Antibody substitutions against a bacterial YHS domain-containing protein

The site on this bacterial YHS domain-containing protein mixes charged, aromatic and aliphatic side chains across strands, loops and a helical stretch. A binder must cover the nonpolar surface while compensating any polar group it takes away from water. Every structure and binding outcome here comes from computation, with nothing measured.

Target sequence: MIFRLLFAIGIVYLAYRIGKKLFLPVSQKKEEFPPRPAPIESEDMVRDPVCGTYVPLGDAHKTTVNGKTLYFCSETCCETYKKRKSMH

Starting antibody Fv: VH: EVQLVESGAEVKKPGASVKVSCKASGYTFTEAFITWVRQAPGQGLEWMGWINPLFGITNYAQRLQGRVTMTTDTSTSTAYMELRSLRSDDTAVYYCAREPFGDDPFGPAIIDPWGQGTLVTVSS VL: DIQMTQSPSSLSASVGDRVTITCRASQSVYNLFNWYQQKPGKAPKLLISAASSLQSGVPSRFSGSGSGTDFTLTISSLQPDDFATYYCQQILSPPLTFGQGTKLEIK

This is the structural model for those sequences.
């Protein structure tokens, strides 16, 4: 009896969590501006800290420094950053 | 209270060079690009280029490629812009501006604050 | 290079008017777009970043909208302090081009 109640509550809670996630995050991603051209930017743009170039997140080269993820437009910029940090 | 203070006005002859300085204070100098923008009298703003003080990497407007050099001195938190082979149409106010690239790769680039501007007059 | 076309080049308006300035990019710049105010003899001042984010200390009568190629700066109720030239700028890729400017004169 008790495990059936807990199981039902778990299913309802999980359905609530999934439903909330599917419906709520959309409002933060979509601002009240005219729609952007969709094909290019389903992802955020990130900035390379070496050359200053913006790249789509999916195309970025990445590395982790001190627990933080950094993004680069190219392997060259990524290696430049890593060499500078290793020199002290 | 971030501040950028530029060097004083200059008068130059055609063919000479000018080097404008920009002293930064109130932030970690190597954590932001220094951007240079000029404005001819009565005209709009023209982006000249930027420098990353940490890496010394520069990007110049193609129209100025070969005539401009941007450098920094991190020990004095000072950026420099040198423009060579001056012409009369280089007469302008030259601004430096801070462009942070901080810890947030998703944050929008902000070009703020600006220096007070340096008038460079090129006349015969 | 990304061209930035501002409209109008100049306008006159009265205190209390709603003023709209537009800027069009020659290609999508997403929201990587800034608005500046410049008063005579002064450096430009950043008003709005990321197309719509109002900078600290900027009066709430200023607002920005748009994304992609079409952007709008709005002053909801014009004040005497708003006499200035306004510039848009794309920050997606070098050269970080500015619009030609809009001179706002208050009658």
């Amino acid at each position: 009896m008790i495990f059936r109640l807990l199981f039902a509550i778990g299913i309802v809670y999980l359905a609530y969590r999934i439903g909330k996630k599917l419906f709520l995050p959309v409002s933060q991603k979509k601002e009240e501006f005219p729609p952007r051209p969709a094909p290019i930017e389903s992802e955020d743009m990130v900035r390379d800290p070496v050359c200053g170039t913006y790249v789509p997140l999916g195309d970025a080269h990445k590395t982790t420094v001190n627990g933080k993820t950094l993004y680069f437009c190219s392997e060259t910029c990524c290696e430049t950053y890593k060499k500078r940090k290793s020199m002290h | 209270e971030v501040q950028l203070v530029e060097s004083g006005a200059e008068v130059k002859k055609p063919g000479a060079s000018v080097k404008v300085s920009c002293k930064a204070s109130g932030y970690t100098f190597t954590e932001a690009f220094i951007t240079w923008v000029r404005q001819a009298p009565g005209q709009g703003l023209e982006w000249m280029g930027w420098i990353n003080p940490l890496f010394g990497i520069t990007n110049y407007a193609q129209r100025l490629q070969g005539r401009v050099t941007m450098t920094t001195d991190t020990s004095t938190s000072t950026a420099y812009m040198e423009l060579r082979s001056l012409r009369s149409d280089d007469t302008a106010v030259y601004y430096c501006a801070r462009e942070p690239f901080g810890d947030d790769p998703f944050g929008p680039a902000i070009i703020d604050p600006w220096g007070q501007g340096t008038l460079v007059t090129v006349s015969s | 290079d990304i061209q930035m076309t501002q409209s109008p080049s100049s306008l006159s308006a009265s205190v209390g008017d709603r003023v709209t300035i537009t800027c069009r990019a020659s290609q999508s710049v997403y929201n990587l777009f800034n608005w500046y105010q410049q008063k005579p003899g002064k450096a430009p001042k950043l008003l709005i970043s990321a197309a719509s984010s109002l900078q600290s200390g900027v009066p709430s009568r200023f607002s920005g909208s748009g994304s992609g190629t079409d952007f709008t700066l709005t002053i909801s109720s014009l004040q005497p302090d708003d006499f200035a030239t306004y510039y848009c700028q794309q920050i997606l890729s070098p050269p970080l081009t500015f619009g030609q400017g809009t001179k706002l004169e208050i009658k």

Numbering is sequential along each chain. Antibody residues are marked HC (heavy chain) or LC (light chain), and unmarked residues belong to the target. Each mutant is made from, and compared with, the parent, meaning the best design so far.

1. Problem: What does HC A109I, in CDR-H3, do? Solution: Predicted binding is essentially unchanged, so the parent stays. HC Ala109 makes a backbone hydrogen bond to Tyr54. The bulkier isoleucine instead lies against Arg47 and Tyr54, perhaps an even trade.

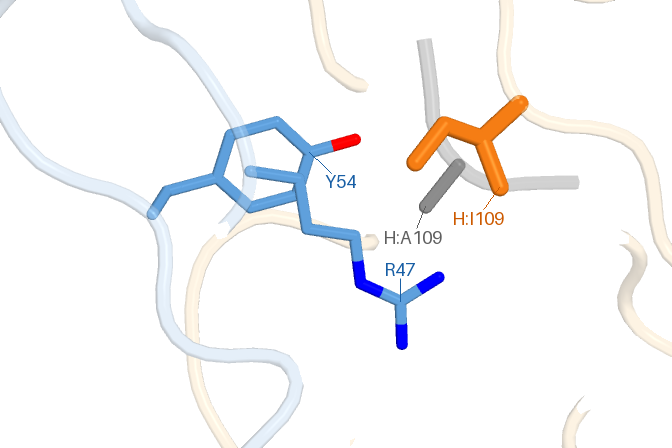
HC A109I beside Arg47 and Tyr54, with the old side chain gray, the new one orange and target residues blue. Here and below, any dashes link polar atoms that lie close in one sampled model; some don't hold up in repeat predictions, and the text doesn't count them.

2. Problem: How does HC F106L + LC L32E fare? Solution: It scores below the parent and is dropped. In the parent, HC Phe106 covers Asp44, Val46, Leu57 and Tyr71, while LC Leu32 meets Tyr54. The mutant has no reliable modelled pose, so its contacts cannot explain the result.

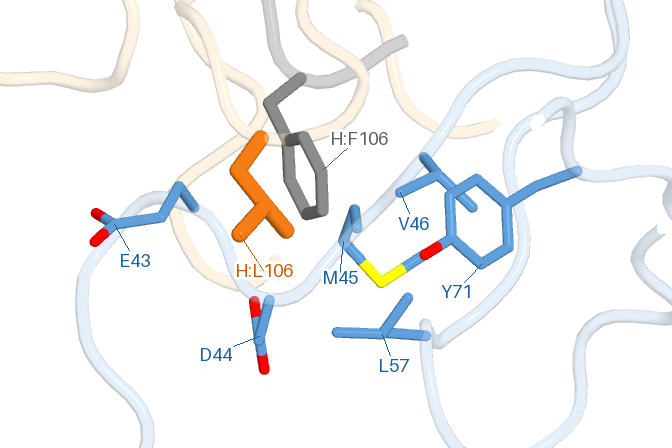
HC F106L with Asp44, Val46, Leu57 and Tyr71.

3. Problem: What follows from HC F55K + HC F106H? Solution: Predicted binding is weaker, and the parent stays. HC Phe55, in CDR-H2, bridges loop residue Val50 and helical Thr80, Tyr81 and Arg84. In a shifted pose, lysine keeps only Tyr81 and Arg84, hydrogen-bonding to their backbone, and histidine keeps only Asp44. Lost nonpolar burial may outweigh the contacts gained.

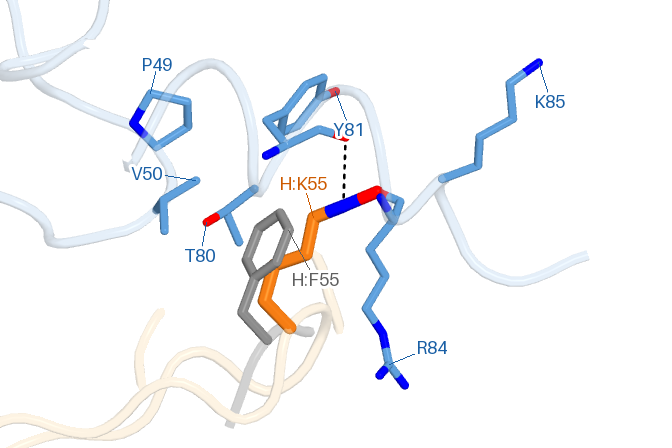
HC F55K with Val50, Thr80, Tyr81 and Arg84.

4. Problem: How does HC F55N + HC F101W + LC Y30M + LC S52I compare? Solution: It scores far below the parent and is discarded. It alters HC Phe55 at the helix, HC Phe101 against Pro49, LC Tyr30 against Ile40 and Met45, and LC Ser52, which has no consistent contact. No dependable pose emerges to reveal the cause.

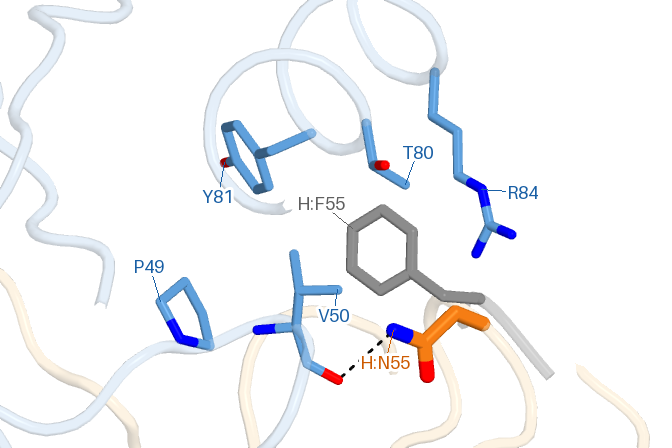
HC F55N with Val50, Thr80, Tyr81 and Arg84.

5. Problem: What is the effect of HC L54K + HC F101M? Solution: The mutant scores level with the parent, which stays. Lysine exchanges leucine's packing on Arg84 for a backbone hydrogen bond, methionine only grazes Pro49, and HC Asp103 gains a backbone hydrogen bond to Lys68. Neither original side chain appears essential.

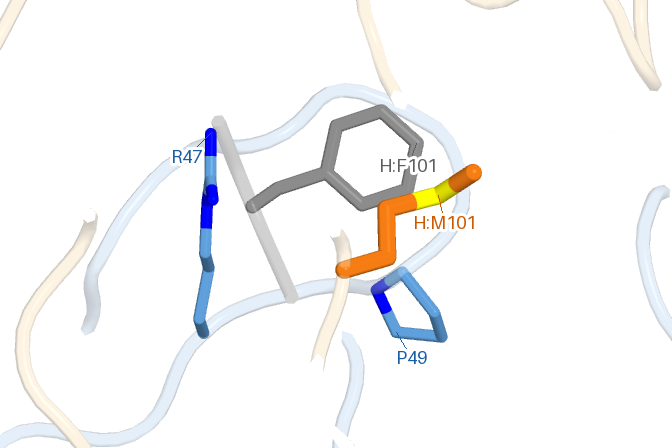
HC F101M with Arg47 and Pro49.

6. Problem: What about HC L54Y, in CDR-H2? Solution: Predicted binding is about the same, and the substitution is not kept. Tyrosine still rests on Arg84 and adds a backbone hydrogen bond to it as the pose shifts. An extra hydrogen bond need not improve a design.

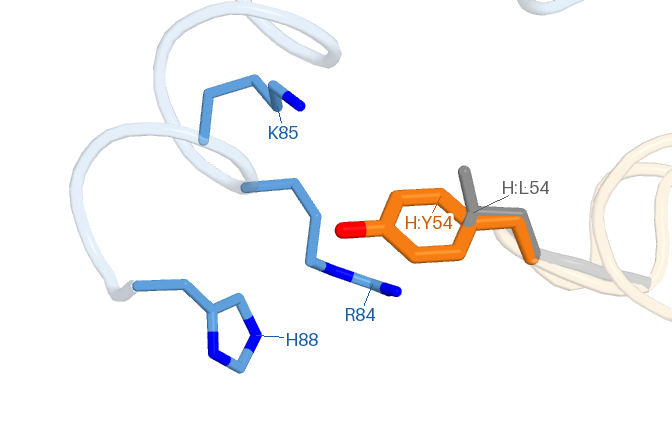
HC L54Y with Arg84, Lys85 and His88, the old binder laid onto the new pose.

7. Problem: How does HC F55W + HC F101Y + HC F106L + LC L32F fare? Solution: The combination is computed to be unfavorable and is dropped. Tryptophan loses Thr80, tyrosine merely brushes Arg47 and Pro49, and leucine gives up most of the patch under HC Phe106. LC Phe32 adds Met45 to its Tyr54 contact, but the heavy-chain losses plausibly dominate.

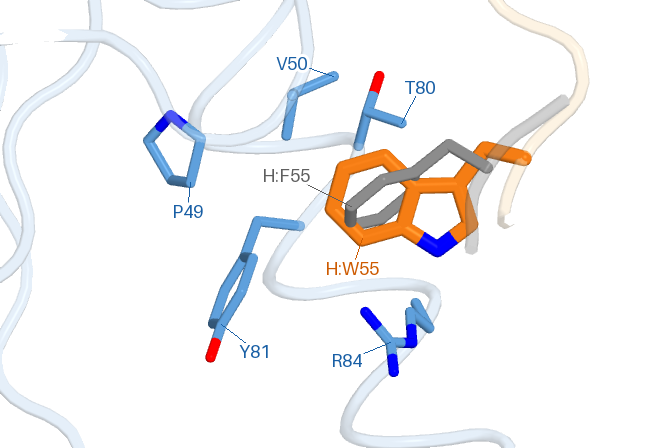
HC F55W with Val50, Thr80, Tyr81 and Arg84.

8. Problem: What comes of HC N52R + HC L54R + LC Y30L + LC L32R? Solution: Predicted binding is weaker, so the parent stays. HC Asn52 hydrogen-bonds to the backbone of Pro49 and Val50, whereas the longer arginine lies against Tyr81. HC Arg54 finds no lasting partner, LC Leu30 loses Ile40, and LC Arg32 retains Tyr54. The pose shifts and HC Phe55 leaves Val50 and Thr80, suggesting that CDR-H2 is unseated.

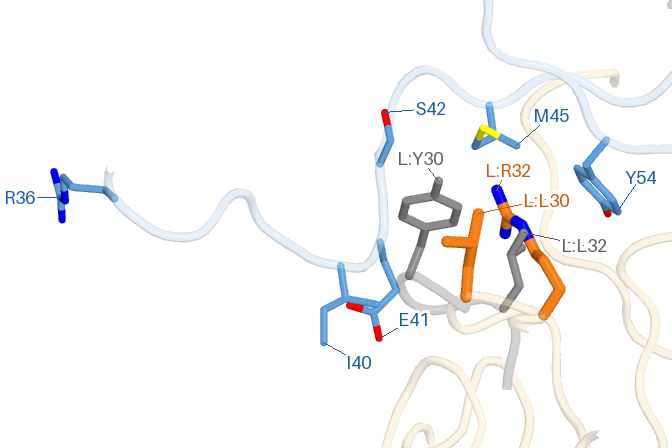
LC Y30L + LC L32R with Ile40, Met45 and Tyr54.

9. Problem: What does LC L32F, in CDR-L1, do alone? Solution: Predicted binding is stronger, and this mutant becomes the parent. Leucine meets only Tyr54, while phenylalanine also reaches Ser42 and Met45. The broad ring probably covers this surface better, even though HC Pro105 loses Val46. In mutant 7, the accompanying substitutions apparently mask this benefit.

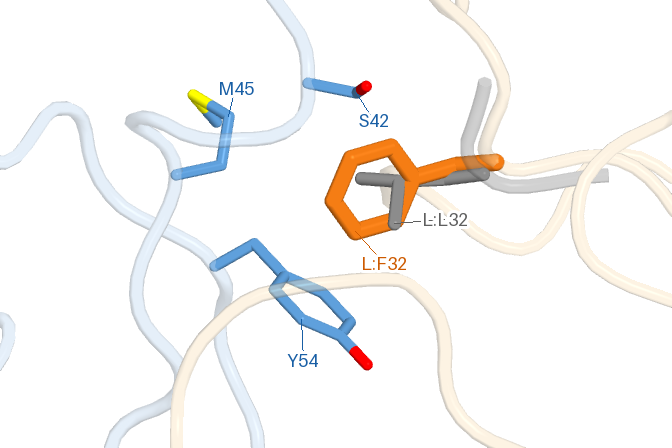
LC L32F with Ser42, Met45 and Tyr54.

10. Problem: How does HC F33W + HC L54I compare? Solution: It scores on a par with the parent and is not kept. In CDR-H1, tryptophan retains Gly52 and exchanges Cys51 for Arg47 and Pro49. Isoleucine loses the backbone hydrogen bond to Arg84 and just brushes Tyr81. As the pose shifts, HC Phe55 trades Val50 and Thr80 for Lys85 and His88, so gains and losses may cancel.

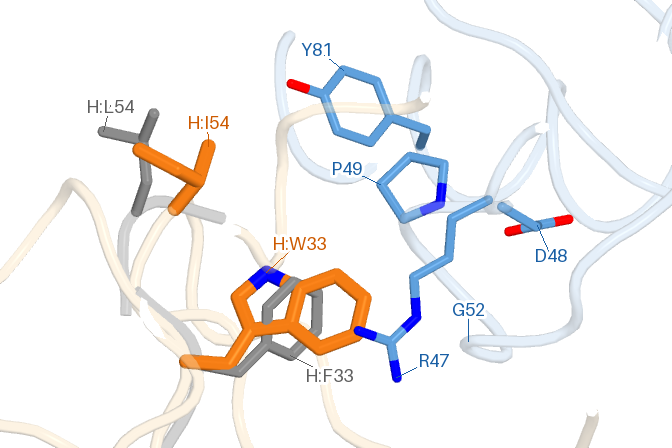
HC F33W + HC L54I with Arg47, Pro49, Gly52 and Tyr81, the old binder laid onto the new pose.

11. Problem: What follows from HC F55R + HC I57L + HC F106Y + LC Y30F? Solution: Predicted binding is much weaker, and the parent stays. The mutant yields no trustworthy pose. Placing arginine where HC Phe55 meets Val50 and Arg84 could cost packing and add charge repulsion, but the changes beside Cys51, Val46 and Ile40 cannot be excluded.

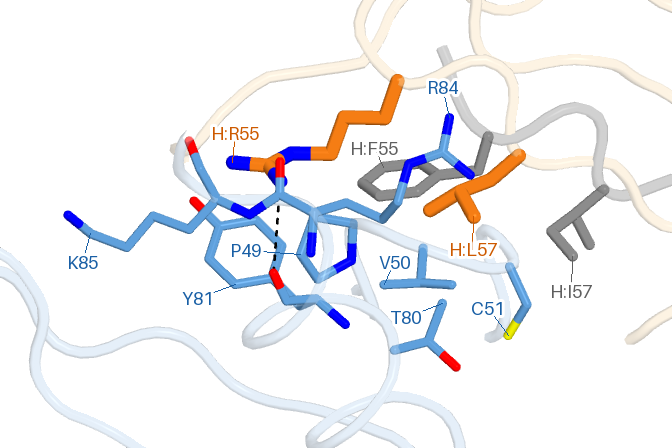
HC F55R + HC I57L with Val50, Cys51, Tyr81 and Arg84.

12. Problem: What is the effect of HC P105G + LC F32I? Solution: The pair is computed to be unfavorable and is dropped. Glycine keeps proline's main-chain hydrogen bond with Arg47 but loses Tyr71, and may loosen CDR-H3. Isoleucine holds Met45 and Tyr54 without reaching Ser42, and HC Ala109 loses its hydrogen bond to Tyr54. Either substitution could be responsible.

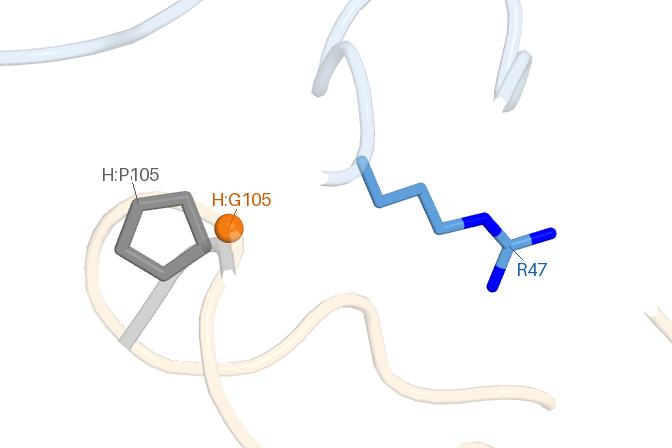
HC P105G with Arg47, the old binder laid onto the new pose.

13. Problem: How does HC E99D + HC A109I fare? Solution: It scores above the parent and takes its place. The shorter aspartate preserves the salt bridge to Arg47, while isoleucine packs against Arg47 and Tyr54 and keeps the backbone hydrogen bond to Tyr54. HC Pro105 regains Val46, though HC Phe106 loses Tyr71. HC A109I alone is neutral in mutant 1, so the gain may depend on the aspartate, the pairing or the newer parent.

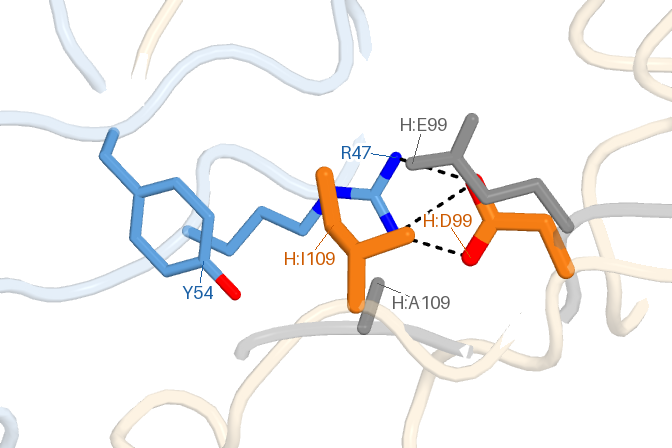
HC A109I + HC E99D with Arg47 and Tyr54.

14. Problem: What comes of HC I57T + HC F106S + HC G107P + LC F32I? Solution: The mutant scores far below the parent and is discarded. Threonine leaves Cys51, serine abandons Val46 and Leu57, and isoleucine misses Ser42. Proline packs against Met45 and Tyr54 but lacks glycine's backbone hydrogen bond to Tyr54. In the shifted pose, HC Pro105 loses Val46, Arg47 and Tyr71, suggesting a displaced CDR-H3.

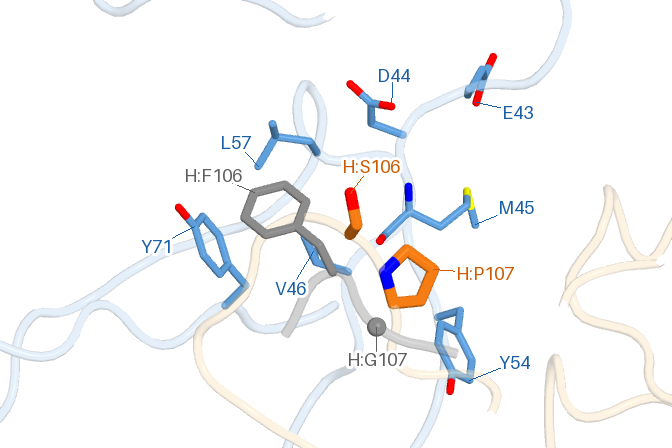
HC F106S + HC G107P with Met45, Val46, Tyr54 and Leu57.

15. Problem: How does HC F55Y + HC D99G + HC D103E + HC P105V compare? Solution: Predicted binding is far weaker, so the parent stays. Tyrosine preserves the contacts of HC Phe55, and glutamate pairs with Lys85 as the pose shifts. However, glycine removes the Arg47 salt bridge, and valine loses Val46, Tyr71 and the main-chain bond to Arg47. These losses seem the likelier cause, despite new backbone bonds to Arg47 from neighboring positions.

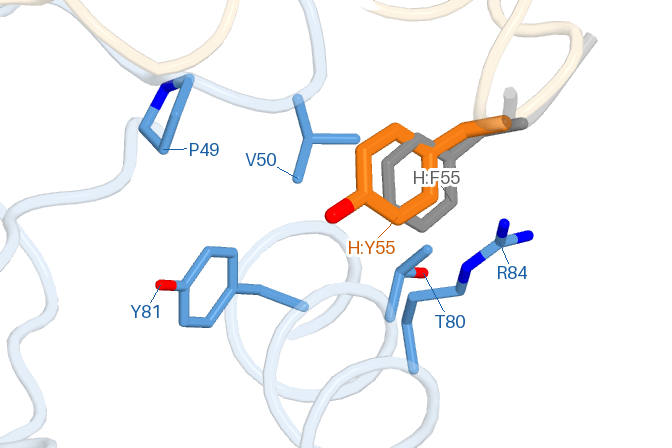
HC F55Y with Val50, Thr80, Tyr81 and Arg84, the old binder laid onto the new pose.

16. Problem: What follows from HC L54Y + HC F106R + HC G107D + LC Y30L? Solution: The set is computed to be favorable and becomes the parent. Arginine trades packing on Val46 and Leu57 for a salt bridge with Asp44. Tyrosine turns a glancing contact with Arg84 into packing and a backbone hydrogen bond, and aspartate retains the backbone bond to Tyr54. Leucine leaves Ile40, while LC Leu92 gains Tyr54. Charge pairing may compensate for the lost ring, but no substitution can take sole credit.

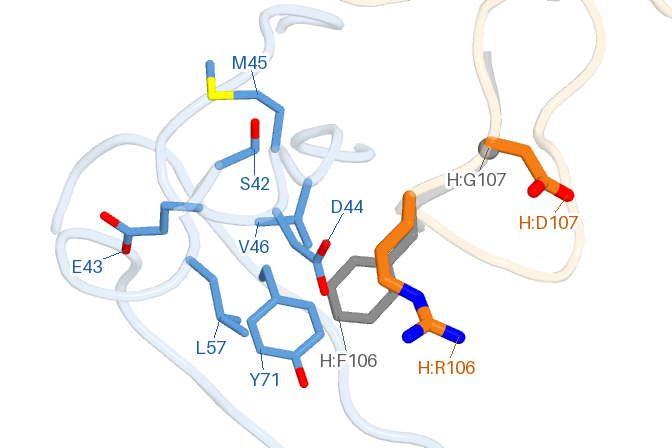
HC F106R + HC G107D with Asp44, Val46 and Leu57.

17. Problem: How does HC N52P + HC F55S + HC I57R + HC D99S fare? Solution: It scores far below the parent and is dropped. Proline forfeits the hydrogen bonds to the Pro49 and Val50 backbone, HC Ser55 only skims Arg84, and HC Ser99 gives up the Arg47 salt bridge. Arginine covers Val50 and Cys51, apparently too little to offset these losses.

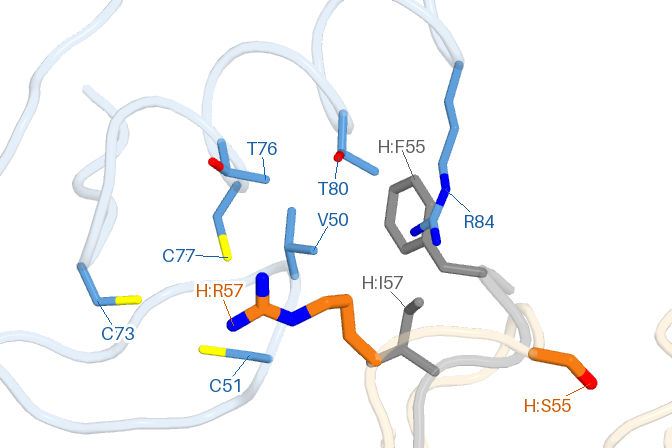
HC I57R + HC F55S with Val50, Cys51, Thr80 and Arg84.

The best design is mutant 16, which carries HC L54Y + HC E99D + HC F106R + HC G107D + HC A109I + LC Y30L + LC L32F. Its predicted binding is far stronger than that of the starting antibody, with moderate confidence in the modelled interface.

Final sequence: VH: EVQLVESGAEVKKPGASVKVSCKASGYTFTEAFITWVRQAPGQGLEWMGWINPYFGITNYAQRLQGRVTMTTDTSTSTAYMELRSLRSDDTAVYYCARDPFGDDPRDPIIIDPWGQGTLVTVSS VL: DIQMTQSPSSLSASVGDRVTITCRASQSVLNFFNWYQQKPGKAPKLLISAASSLQSGVPSRFSGSGSGTDFTLTISSLQPDDFATYYCQQILSPPLTFGQGTKLEIK

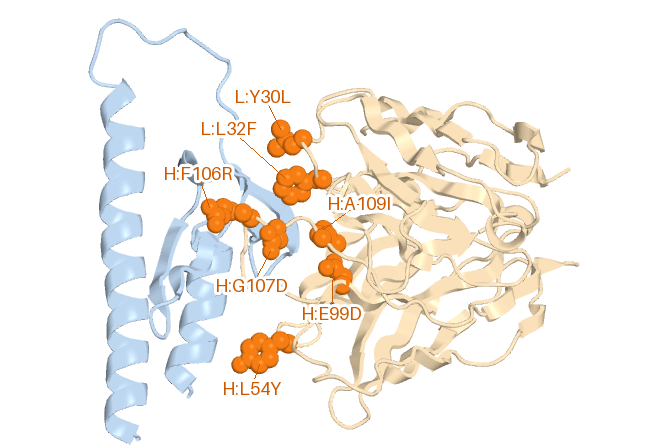
The final complex, with the target pale blue, the binder pale orange and side chains that differ from the start as orange spheres.

The predictions favor an aromatic ring at LC 32 over Met45 and Tyr54, the only gain traced to a single substitution. Around Arg47, they favor a short acid at HC 99, isoleucine at HC 109, and proline at HC 105, whose backbone bonds to that residue. In CDR-H2, they favor asparagine at HC 52 for the exposed Pro49 and Val50 backbone, and phenylalanine at HC 55 between Val50 and the helix. HC 106 can carry either phenylalanine over Val46 and Leu57 or, in the final combination, arginine paired with Asp44. HC 54 tolerates varied side chains.

The predictions argue against removing the acid at HC 99, replacing HC Asn52 or HC Pro105, making HC 55 polar or charged, or shrinking HC 106. These warnings come from combined substitutions, so the cost of each remains an inference.